# Side-chain changes in a minibinder against a Bacillota prophage protein

The starting design is a 94-residue, three-helix minibinder modelled against a prophage protein from Bacillota, possibly just one domain of it.

Target: MLKVNGVVIATPKTFKVTISDLDGESNRNAKGELIRDRIAVKRKLECEWPPLTMAEISAILQAVKDIYFQVEYPDPMEGTMVTKTFYVGDRTSPMYRNNNGNILWEGLSMNFIEK

Starting design: DRAELAPQALAYVAIGHEFYRAQPDEEGEPRRFRSPEEFREAMREFFREIRRMVRRDEGDLSEEQRERLLELLDRLDAFVDANADRYFAEFGAQ

In silico complex, binder last:
Amino acid sequence: MLKVNGVVIATPKTFKVTISDLDGESNRNAKGELIRDRIAVKRKLECEWPPLTMAEISAILQAVKDIYFQVEYPDPMEGTMVTKTFYVGDRTSPMYRNNNGNILWEGLSMNFIEK
Amino acid sequence: DRAELAPQALAYVAIGHEFYRAQPDEEGEPRRFRSPEEFREAMREFFREIRRMVRRDEGDLSEEQRERLLELLDRLDAFVDANADRYFAEFGAQ
Repeated sequence: MLKVNGVVIATPKTFKVTISDLDGESNRNAKGELIRDRIAVKRKLECEWPPLTMAEISAILQAVKDIYFQVEYPDPMEGTMVTKTFYVGDRTSPMYRNNNGNILWEGLSMNFIEK
Repeated sequence: DRAELAPQALAYVAIGHEFYRAQPDEEGEPRRFRSPEEFREAMREFFREIRRMVRRDEGDLSEEQRERLLELLDRLDAFVDANADRYFAEFGAQ
């Protein structure tokens, strides 16, 4: 279950949490040991959705309309639900589909990148 | 019903905004609206494309369903245009 700014959004059909290390300059100390200056460890959430109703896709897109937003998600590295601040990186354009008289939007995907 | 129209209009604005931003510019950056008029034109183009897809019956729409949807899209297009400054402030400045 994902929440964006406290609002539950439709469950992705695929959800992946990855860690990206952002390393700084590397130096050697007086003993010659390599010192790696790590700037940040950041999460990336890769989300792909099944075909969505107008209400479902609207809720997702309204929830992420601001540049930054909070996401509550299950973090496998911490073993619990966590809340962090993200922005949208890669995204896809949804496509209109008619399914037996019901309008659906398919192909929505987004990567949430930790601020 | 004006109350129903406003939520649907917001949904189409959200989708049209995502559609526009998913088409990067020549340098690979997400597109941004520079003015309310640019936003207005992008939304009009989005509604034209949706109407085109509905008219071509890309799904299995009955003639009655198609006519109702086209009429709704016309009303939504007009509603979004009438409220474009508000929608631009909410979405287009991002």

Helix 1 of the binder lies across the target's Met54, Ile57, Leu61 and Trp105 and reaches Arg91 and Ser93. Helix 2 meets the target's Trp105 and Tyr96, the following loop meets Asn98, and helix 3 rests against Gln62 and Lys65.

All structures and outcomes here come from computation, not measurement. Each candidate is made from and compared with the parent, the best design so far.

## Ile15Phe

The binder's Ile15, in helix 1, nestles among the target's Met54, Ile57, Leu61 and Trp105. For Ile15Phe, predicted binding is lower. The candidate has no reliable placement on the target. Both side chains are hydrophobic, so a likely problem is that the larger, rigid ring overfills the space.

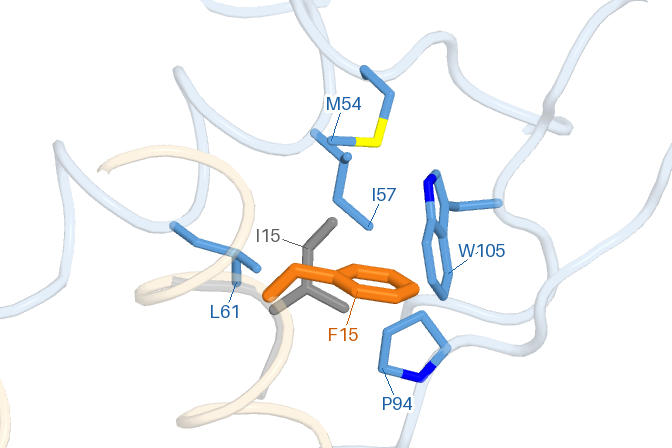
Ile15Phe laid onto the parent's pose near the target's Met54, Ile57, Leu61 and Trp105, with the old side chain gray, the new one orange and target residues blue. These views use one predicted model apiece and draw its polar contacts as dashes; the description keeps to bonds found in a majority of the models.

## Phe91Gln

In helix 3, the binder's Phe91 leans on the target's Gln62 and Lys65. Given Phe91Gln, the candidate is expected to fall short of the parent in binding. No dependable pose emerges. The ring may cover the aliphatic stems of those polar residues better than an amide can.

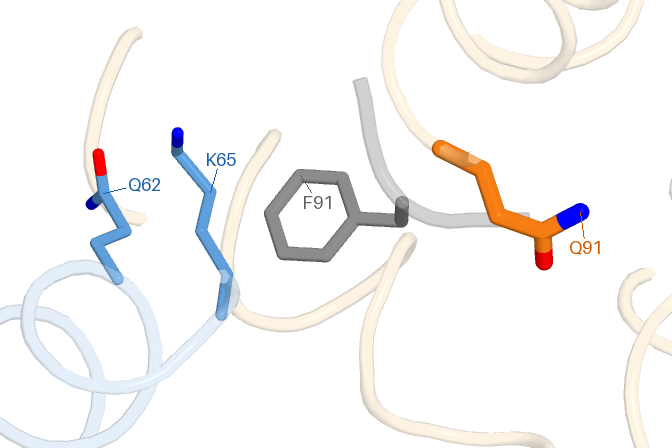
Phe91Gln overlaid on the parent's pose beside the target's Gln62 and Lys65.

## Phe91Asp

Here the same ring, against the target's Gln62 and Lys65, gives way to a short acid. The computed verdict on Phe91Asp is reduced binding, and the placement is uncertain. Aspartate could in principle pair with the lysine, but both substitutions suggest that broad nonpolar contact matters more here.

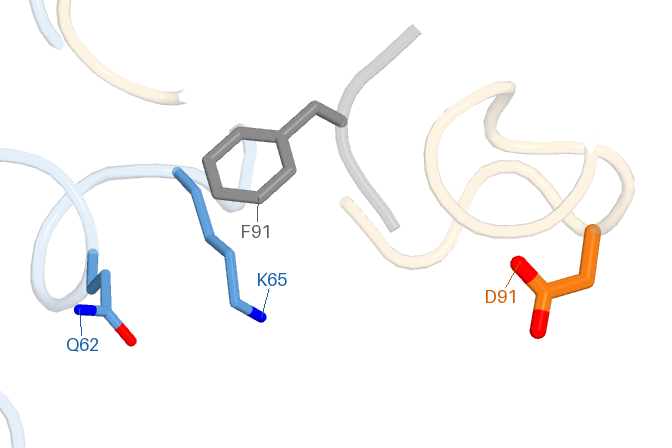
Phe91Asp superimposed on the parent's pose, with the target's Gln62 and Lys65.

## Leu10Pro + Tyr12Phe

In helix 1, the binder's Leu10 touches the target's Gln62, while Tyr12 touches Met54 and Trp105. Leu10Pro + Tyr12Phe is predicted to weaken binding. The complex has no trustworthy arrangement. Proline lacks the backbone NH a helix needs, making it a suspect, but the loss of the tyrosine hydroxyl cannot be judged separately.

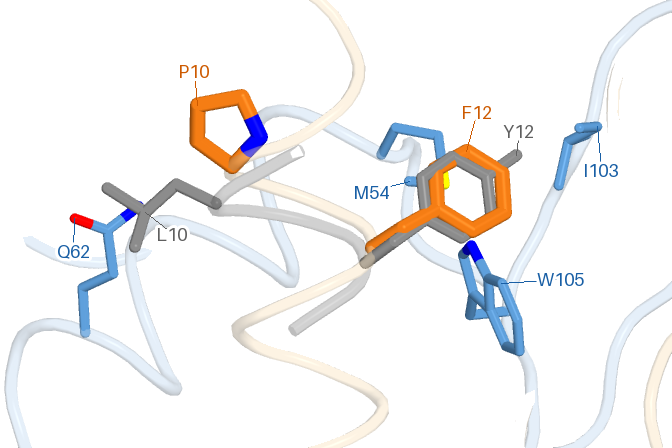
Leu10Pro + Tyr12Phe near the target's Met54, Gln62 and Trp105.

## Glu18Lys

The binder's Glu18, in helix 1, forms a salt bridge with the target's Arg91 and contacts Leu61 and Leu108. What Glu18Lys does to modelled binding is reduce it. The binder finds no well-defined position. Repulsion is plausible, since the lysine would join the binder's Arg21 near the target's positive Arg91.

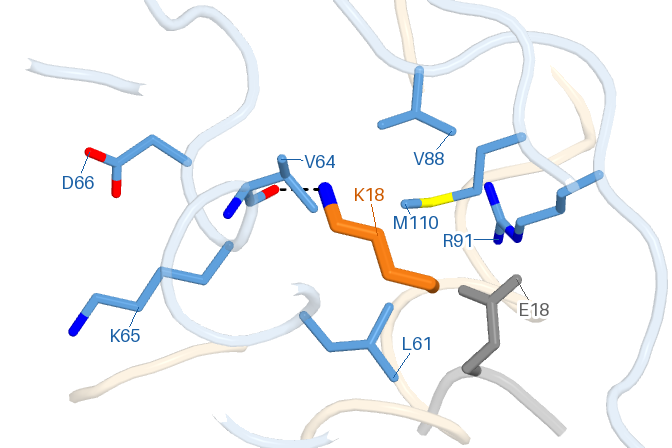
Glu18Lys with the target's Leu61, Lys65 and Arg91.

## Pro24Gln + Ile50Val

The binder's Pro24 is a loop residue without persistent target contact, and Ile50 in helix 2 presses against the target's Trp105. Predicted affinity after Pro24Gln + Ile50Val stands above the parent's, so both mutations carry forward.

Gln24 also makes no lasting contact, and Val50 only grazes the tryptophan. These contacts do not explain the gain, and neither mutation can take the credit alone.

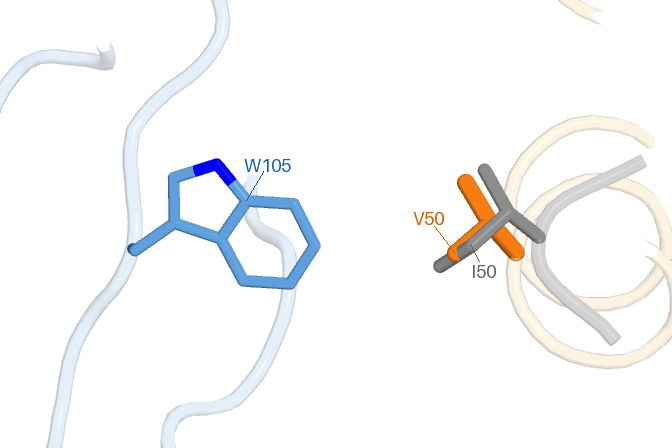
Ile50Val beside the target's Trp105.

## Ala22Glu

The binder's Ala22, in helix 1, sits against the target's Thr92 and Ser93. For Ala22Glu, computed binding is lower.

Glu22 keeps both contacts and hydrogen-bonds to that serine's side chain and backbone. However, the binder's Glu18 loses the target's Leu108, and Arg21 loses its packing against Arg91. The longer side chain may shift the helix at a cost the new bonds do not repay.

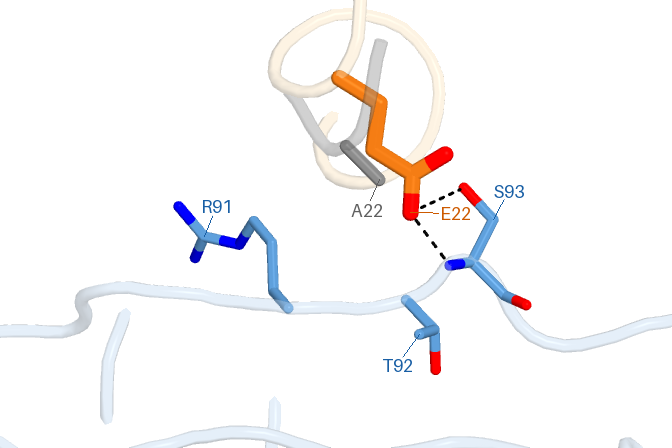
Ala22Glu with the target's Arg91, Thr92 and Ser93.

## Tyr12His + Phe91Leu

In this parent, the binder's Tyr12 contacts the target's Met54, and Phe91 contacts Lys65. Given Tyr12His + Phe91Leu, the candidate is expected to fall far short of the parent in binding. No credible pose results. Shrinking both aromatic side chains may loosen two separate supports, though their shares are unknown.

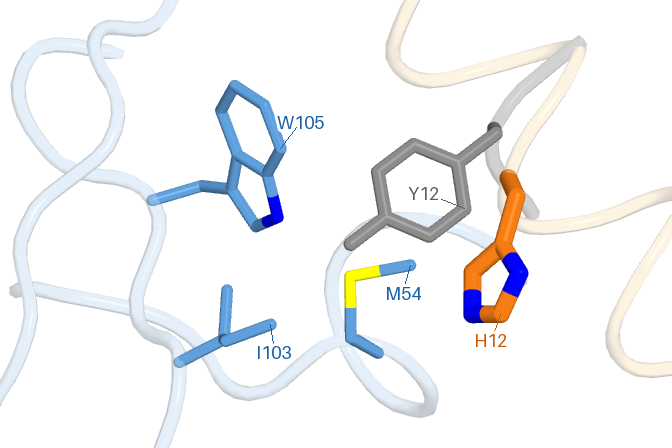
Tyr12His laid onto the parent's pose near the target's Met54, Ile103 and Trp105.

## Leu69Asp

The binder's Leu69, in helix 3, makes a hydrophobic contact with the target's Ile103. The predicted verdict on Leu69Asp is improved binding, and this candidate becomes the parent.

Asp69 hydrogen-bonds to the target's Tyr96 and Asn98, whose hydroxyl and amide are natural donors for a carboxylate. That pairing probably outweighs the lost hydrophobic contact. The binder's His17 and Met53 also pick up the target's Lys65 and Met95, respectively, while Glu18, Arg21 and Ala22 in its first helix give up some packing.

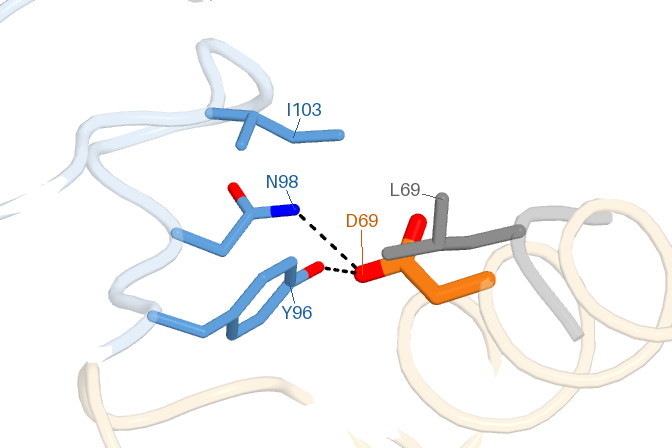
Leu69Asp among the target's Tyr96, Asn98 and Ile103.

## Leu61Ile

The binder's Leu61, in the loop after helix 2, rests on the target's Asn98. Leu61Ile strengthens binding in the model and is kept.

Ile61 touches both Asn98 and Asn100 of the target. The binder's Met53 gains the target's Trp105, and Asp57 gains Tyr96 and Arg97, although the binder's Gln94 lets go of the target's Asp66. Branching closer to the backbone may seat this loop more snugly.

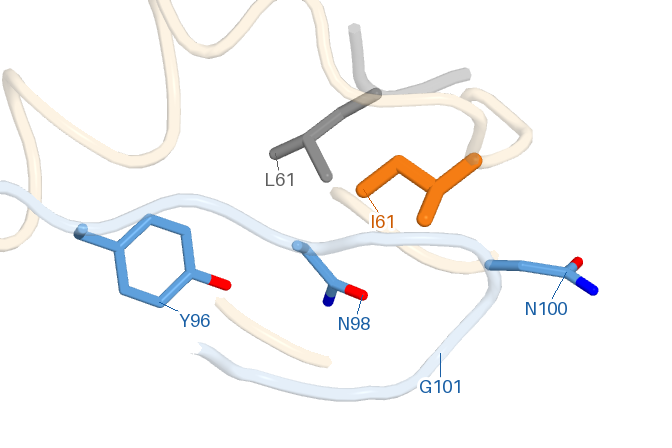
The binder's Leu61Ile near the target's Tyr96, Asn98 and Asn100.

## Met53Leu

In helix 2, the binder's Met53 now spans the target's Met95, Tyr96 and Trp105. What Met53Leu is predicted to do to binding is reduce it sharply.

Leu53 retains only the tyrosine contact, and a backbone hydrogen bond between the binder's Asp60 and the target's Asn100 disappears. Shorter and branched, leucine probably lacks the reach this site needs.

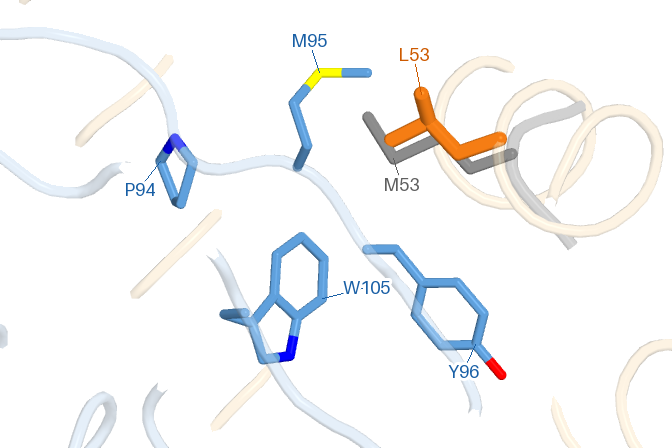
Met53Leu with the target's Met95, Tyr96 and Trp105.

## Asp69Lys

The binder's Asp69 accepts a hydrogen bond from the target's Asn98 in the current parent. Computed affinity after Asp69Lys stands far below the parent's, and the binder's position becomes uncertain. A long, positive donor seems a poor substitute for a compact acceptor here.

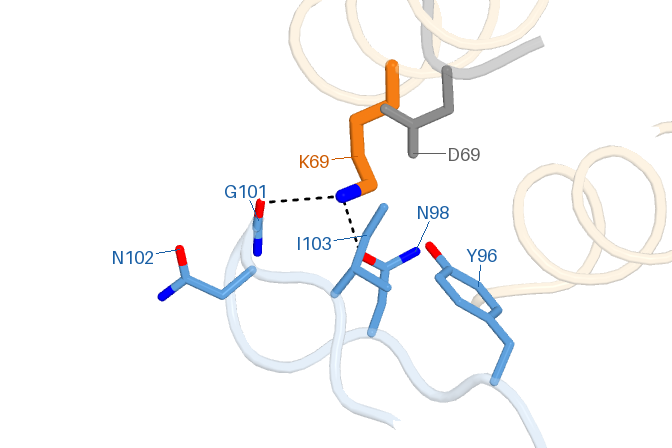
Asp69Lys near the target's Tyr96, Asn98 and Ile103.

## Met53Gln

The binder's Met53, lying against the target's Met95, Tyr96 and Trp105, is replaced with a polar residue of similar length. For Met53Gln, predicted binding is higher, making this the new parent.

Gln53 keeps the Met95 contact and hydrogen-bonds to the backbone of the target's Tyr96. Unlike leucine, it offers an unbranched stem and a polar tip, which likely suits this exposed strand. Helix 1 gains packing against the target's Arg91, Thr92 and Leu108, but loses its Phe19 contact with the target's Ser93 and a bond to the Lys65 backbone. The binder's Asp60 loses its bond to the target's Asn100 here too, so that loss alone is unlikely to explain the leucine result.

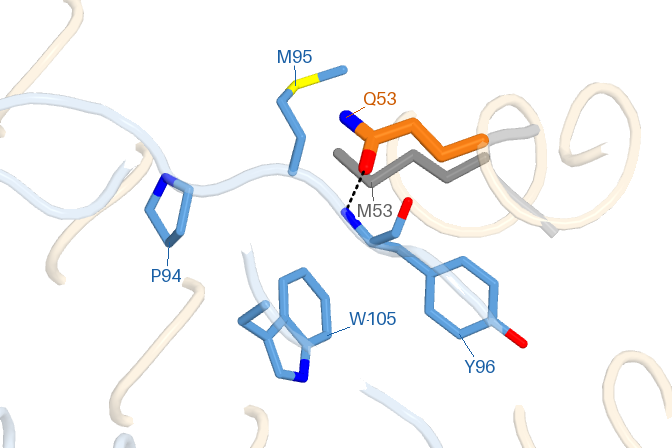
Met53Gln beside the target's Met95, Tyr96 and Trp105.

## Ala11Asp + Glu18Met

The binder's Ala11, in helix 1, just brushes the target's Met54 and Ser58. Glu18 holds its salt bridge to the target's Arg91 and touches Leu61, Thr92 and Leu108. Given Ala11Asp + Glu18Met, the candidate is expected to roughly equal the parent in binding, and the parent stays.

Asp11 sits closer against both neighbors and hydrogen-bonds to the serine. Met18 contacts the target's Leu61, Val88 and Arg91, with a backbone hydrogen bond to the arginine. The binder's Phe19 gains contacts, while its Ile15, Arg21 and Ala22 lose some. The salt bridge appears replaceable, at least in this combination.

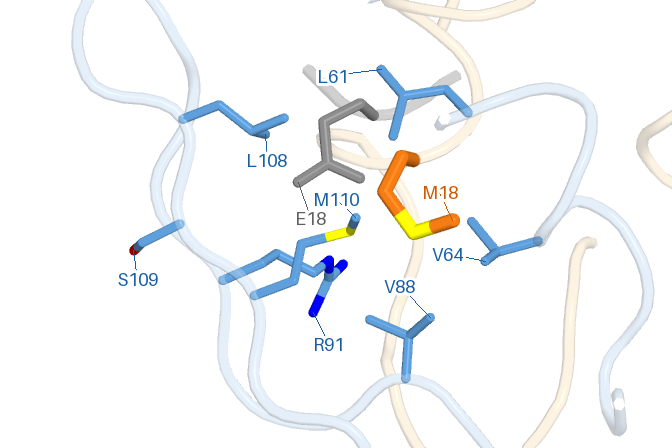
Glu18Met with the target's Leu61, Val88 and Arg91.

## Gln8Asn

The binder's Gln8, early in helix 1, has no consistent target contact. Gln8Asn is predicted to weaken binding greatly.

Asn8 only skims the target's Met54, which the binder's Ile15 no longer touches, and the binder's Glu29 loses the target's Tyr68. Asparagine's poorer helix propensity might contribute, but the local contact does not account for so large a drop.

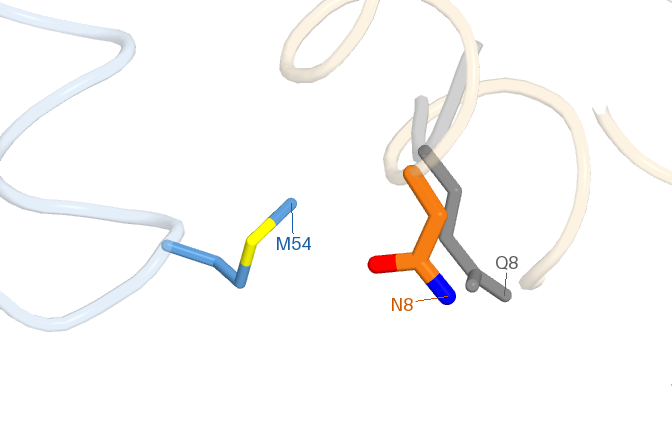
Gln8Asn near the target's Met54.

## Glu27Trp + Asp57Gln

Both binder residues lie in loops. Glu27 has no regular target partner, while Asp57 touches the target's Tyr96 and Arg97 and hydrogen-bonds to the Asn98 backbone. What Glu27Trp + Asp57Gln does to computed binding is reduce it.

Trp27 finds no partner either. Gln57 keeps the hydrogen bond but shifts its packing from the target's Tyr96 to Asn98. The binder's Asp60 gains a salt bridge to the target's Arg97 and a backbone bond to Asn100, while Glu29 loses the target's Tyr87. An exposed tryptophan or the altered loop fit could be responsible.

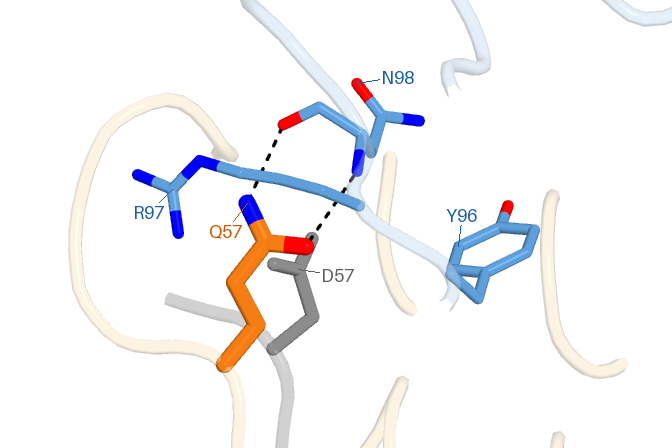
Asp57Gln with the target's Tyr96, Arg97 and Asn98.

## Asp60Asn

The binder's loop residue Asp60 lightly touches the target's Asn98 and Asn100. Predicted affinity after Asp60Asn stands below the parent's.

Asn60 hydrogen-bonds to the target's Asn100, while the binder's Glu29 slips off the target's Tyr87. Removing negative charge near the target's Arg97 might matter, but the contacts give no clear answer.

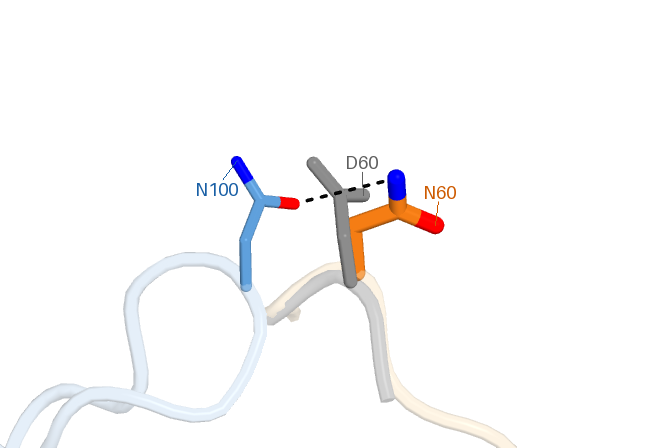
Asp60Asn beside the target's Asn100.

## The resulting design

The best design carries Pro24Gln + Ile50Val + Met53Gln + Leu61Ile + Leu69Asp. Its interface is confidently modelled, and its predicted binding is far better than the starting design's.

Final sequence: DRAELAPQALAYVAIGHEFYRAQQDEEGEPRRFRSPEEFREAMREFFREVRRQVRRDEGDISEEQRERDLELLDRLDAFVDANADRYFAEFGAQ

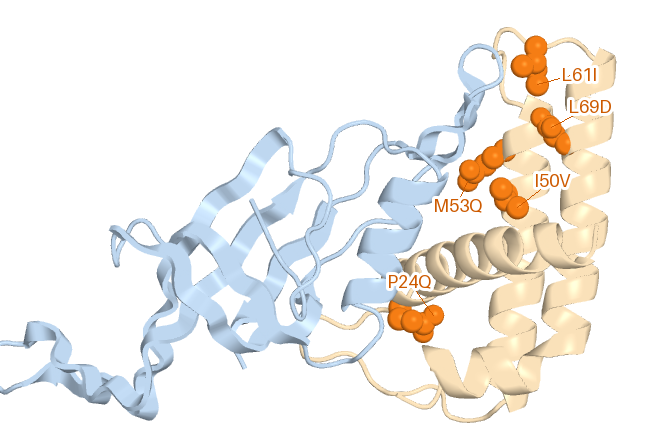
The final complex, with the target pale blue, the binder pale orange and side chains that differ from the start as orange spheres.

## What this target wants

The predictions favor a fitted hydrophobic patch over the target's Met54, Ile57, Leu61 and Trp105, supplied by the binder's Ile15 and Tyr12. They also favor phenylalanine at binder position 91 against the target's Lys65, and a small residue at 22. Near the target's Arg91, glutamate works at binder position 18, as does methionine when paired with Ala11Asp.

Along the target's Met95 to Asn98, they favor well-placed hydrogen-bonding groups: binder Gln53 and Asp57 to the backbone, and Asp69 to Asn98, with Ile61 packed alongside.

They disfavor phenylalanine at binder position 15, lysine at 18 or 69, leucine at 53, glutamine or aspartate at 91, and asparagine at 8 or 60. An extra hydrogen bond is no guarantee, as Ala22Glu and Asp60Asn each add bonding yet lower predicted binding.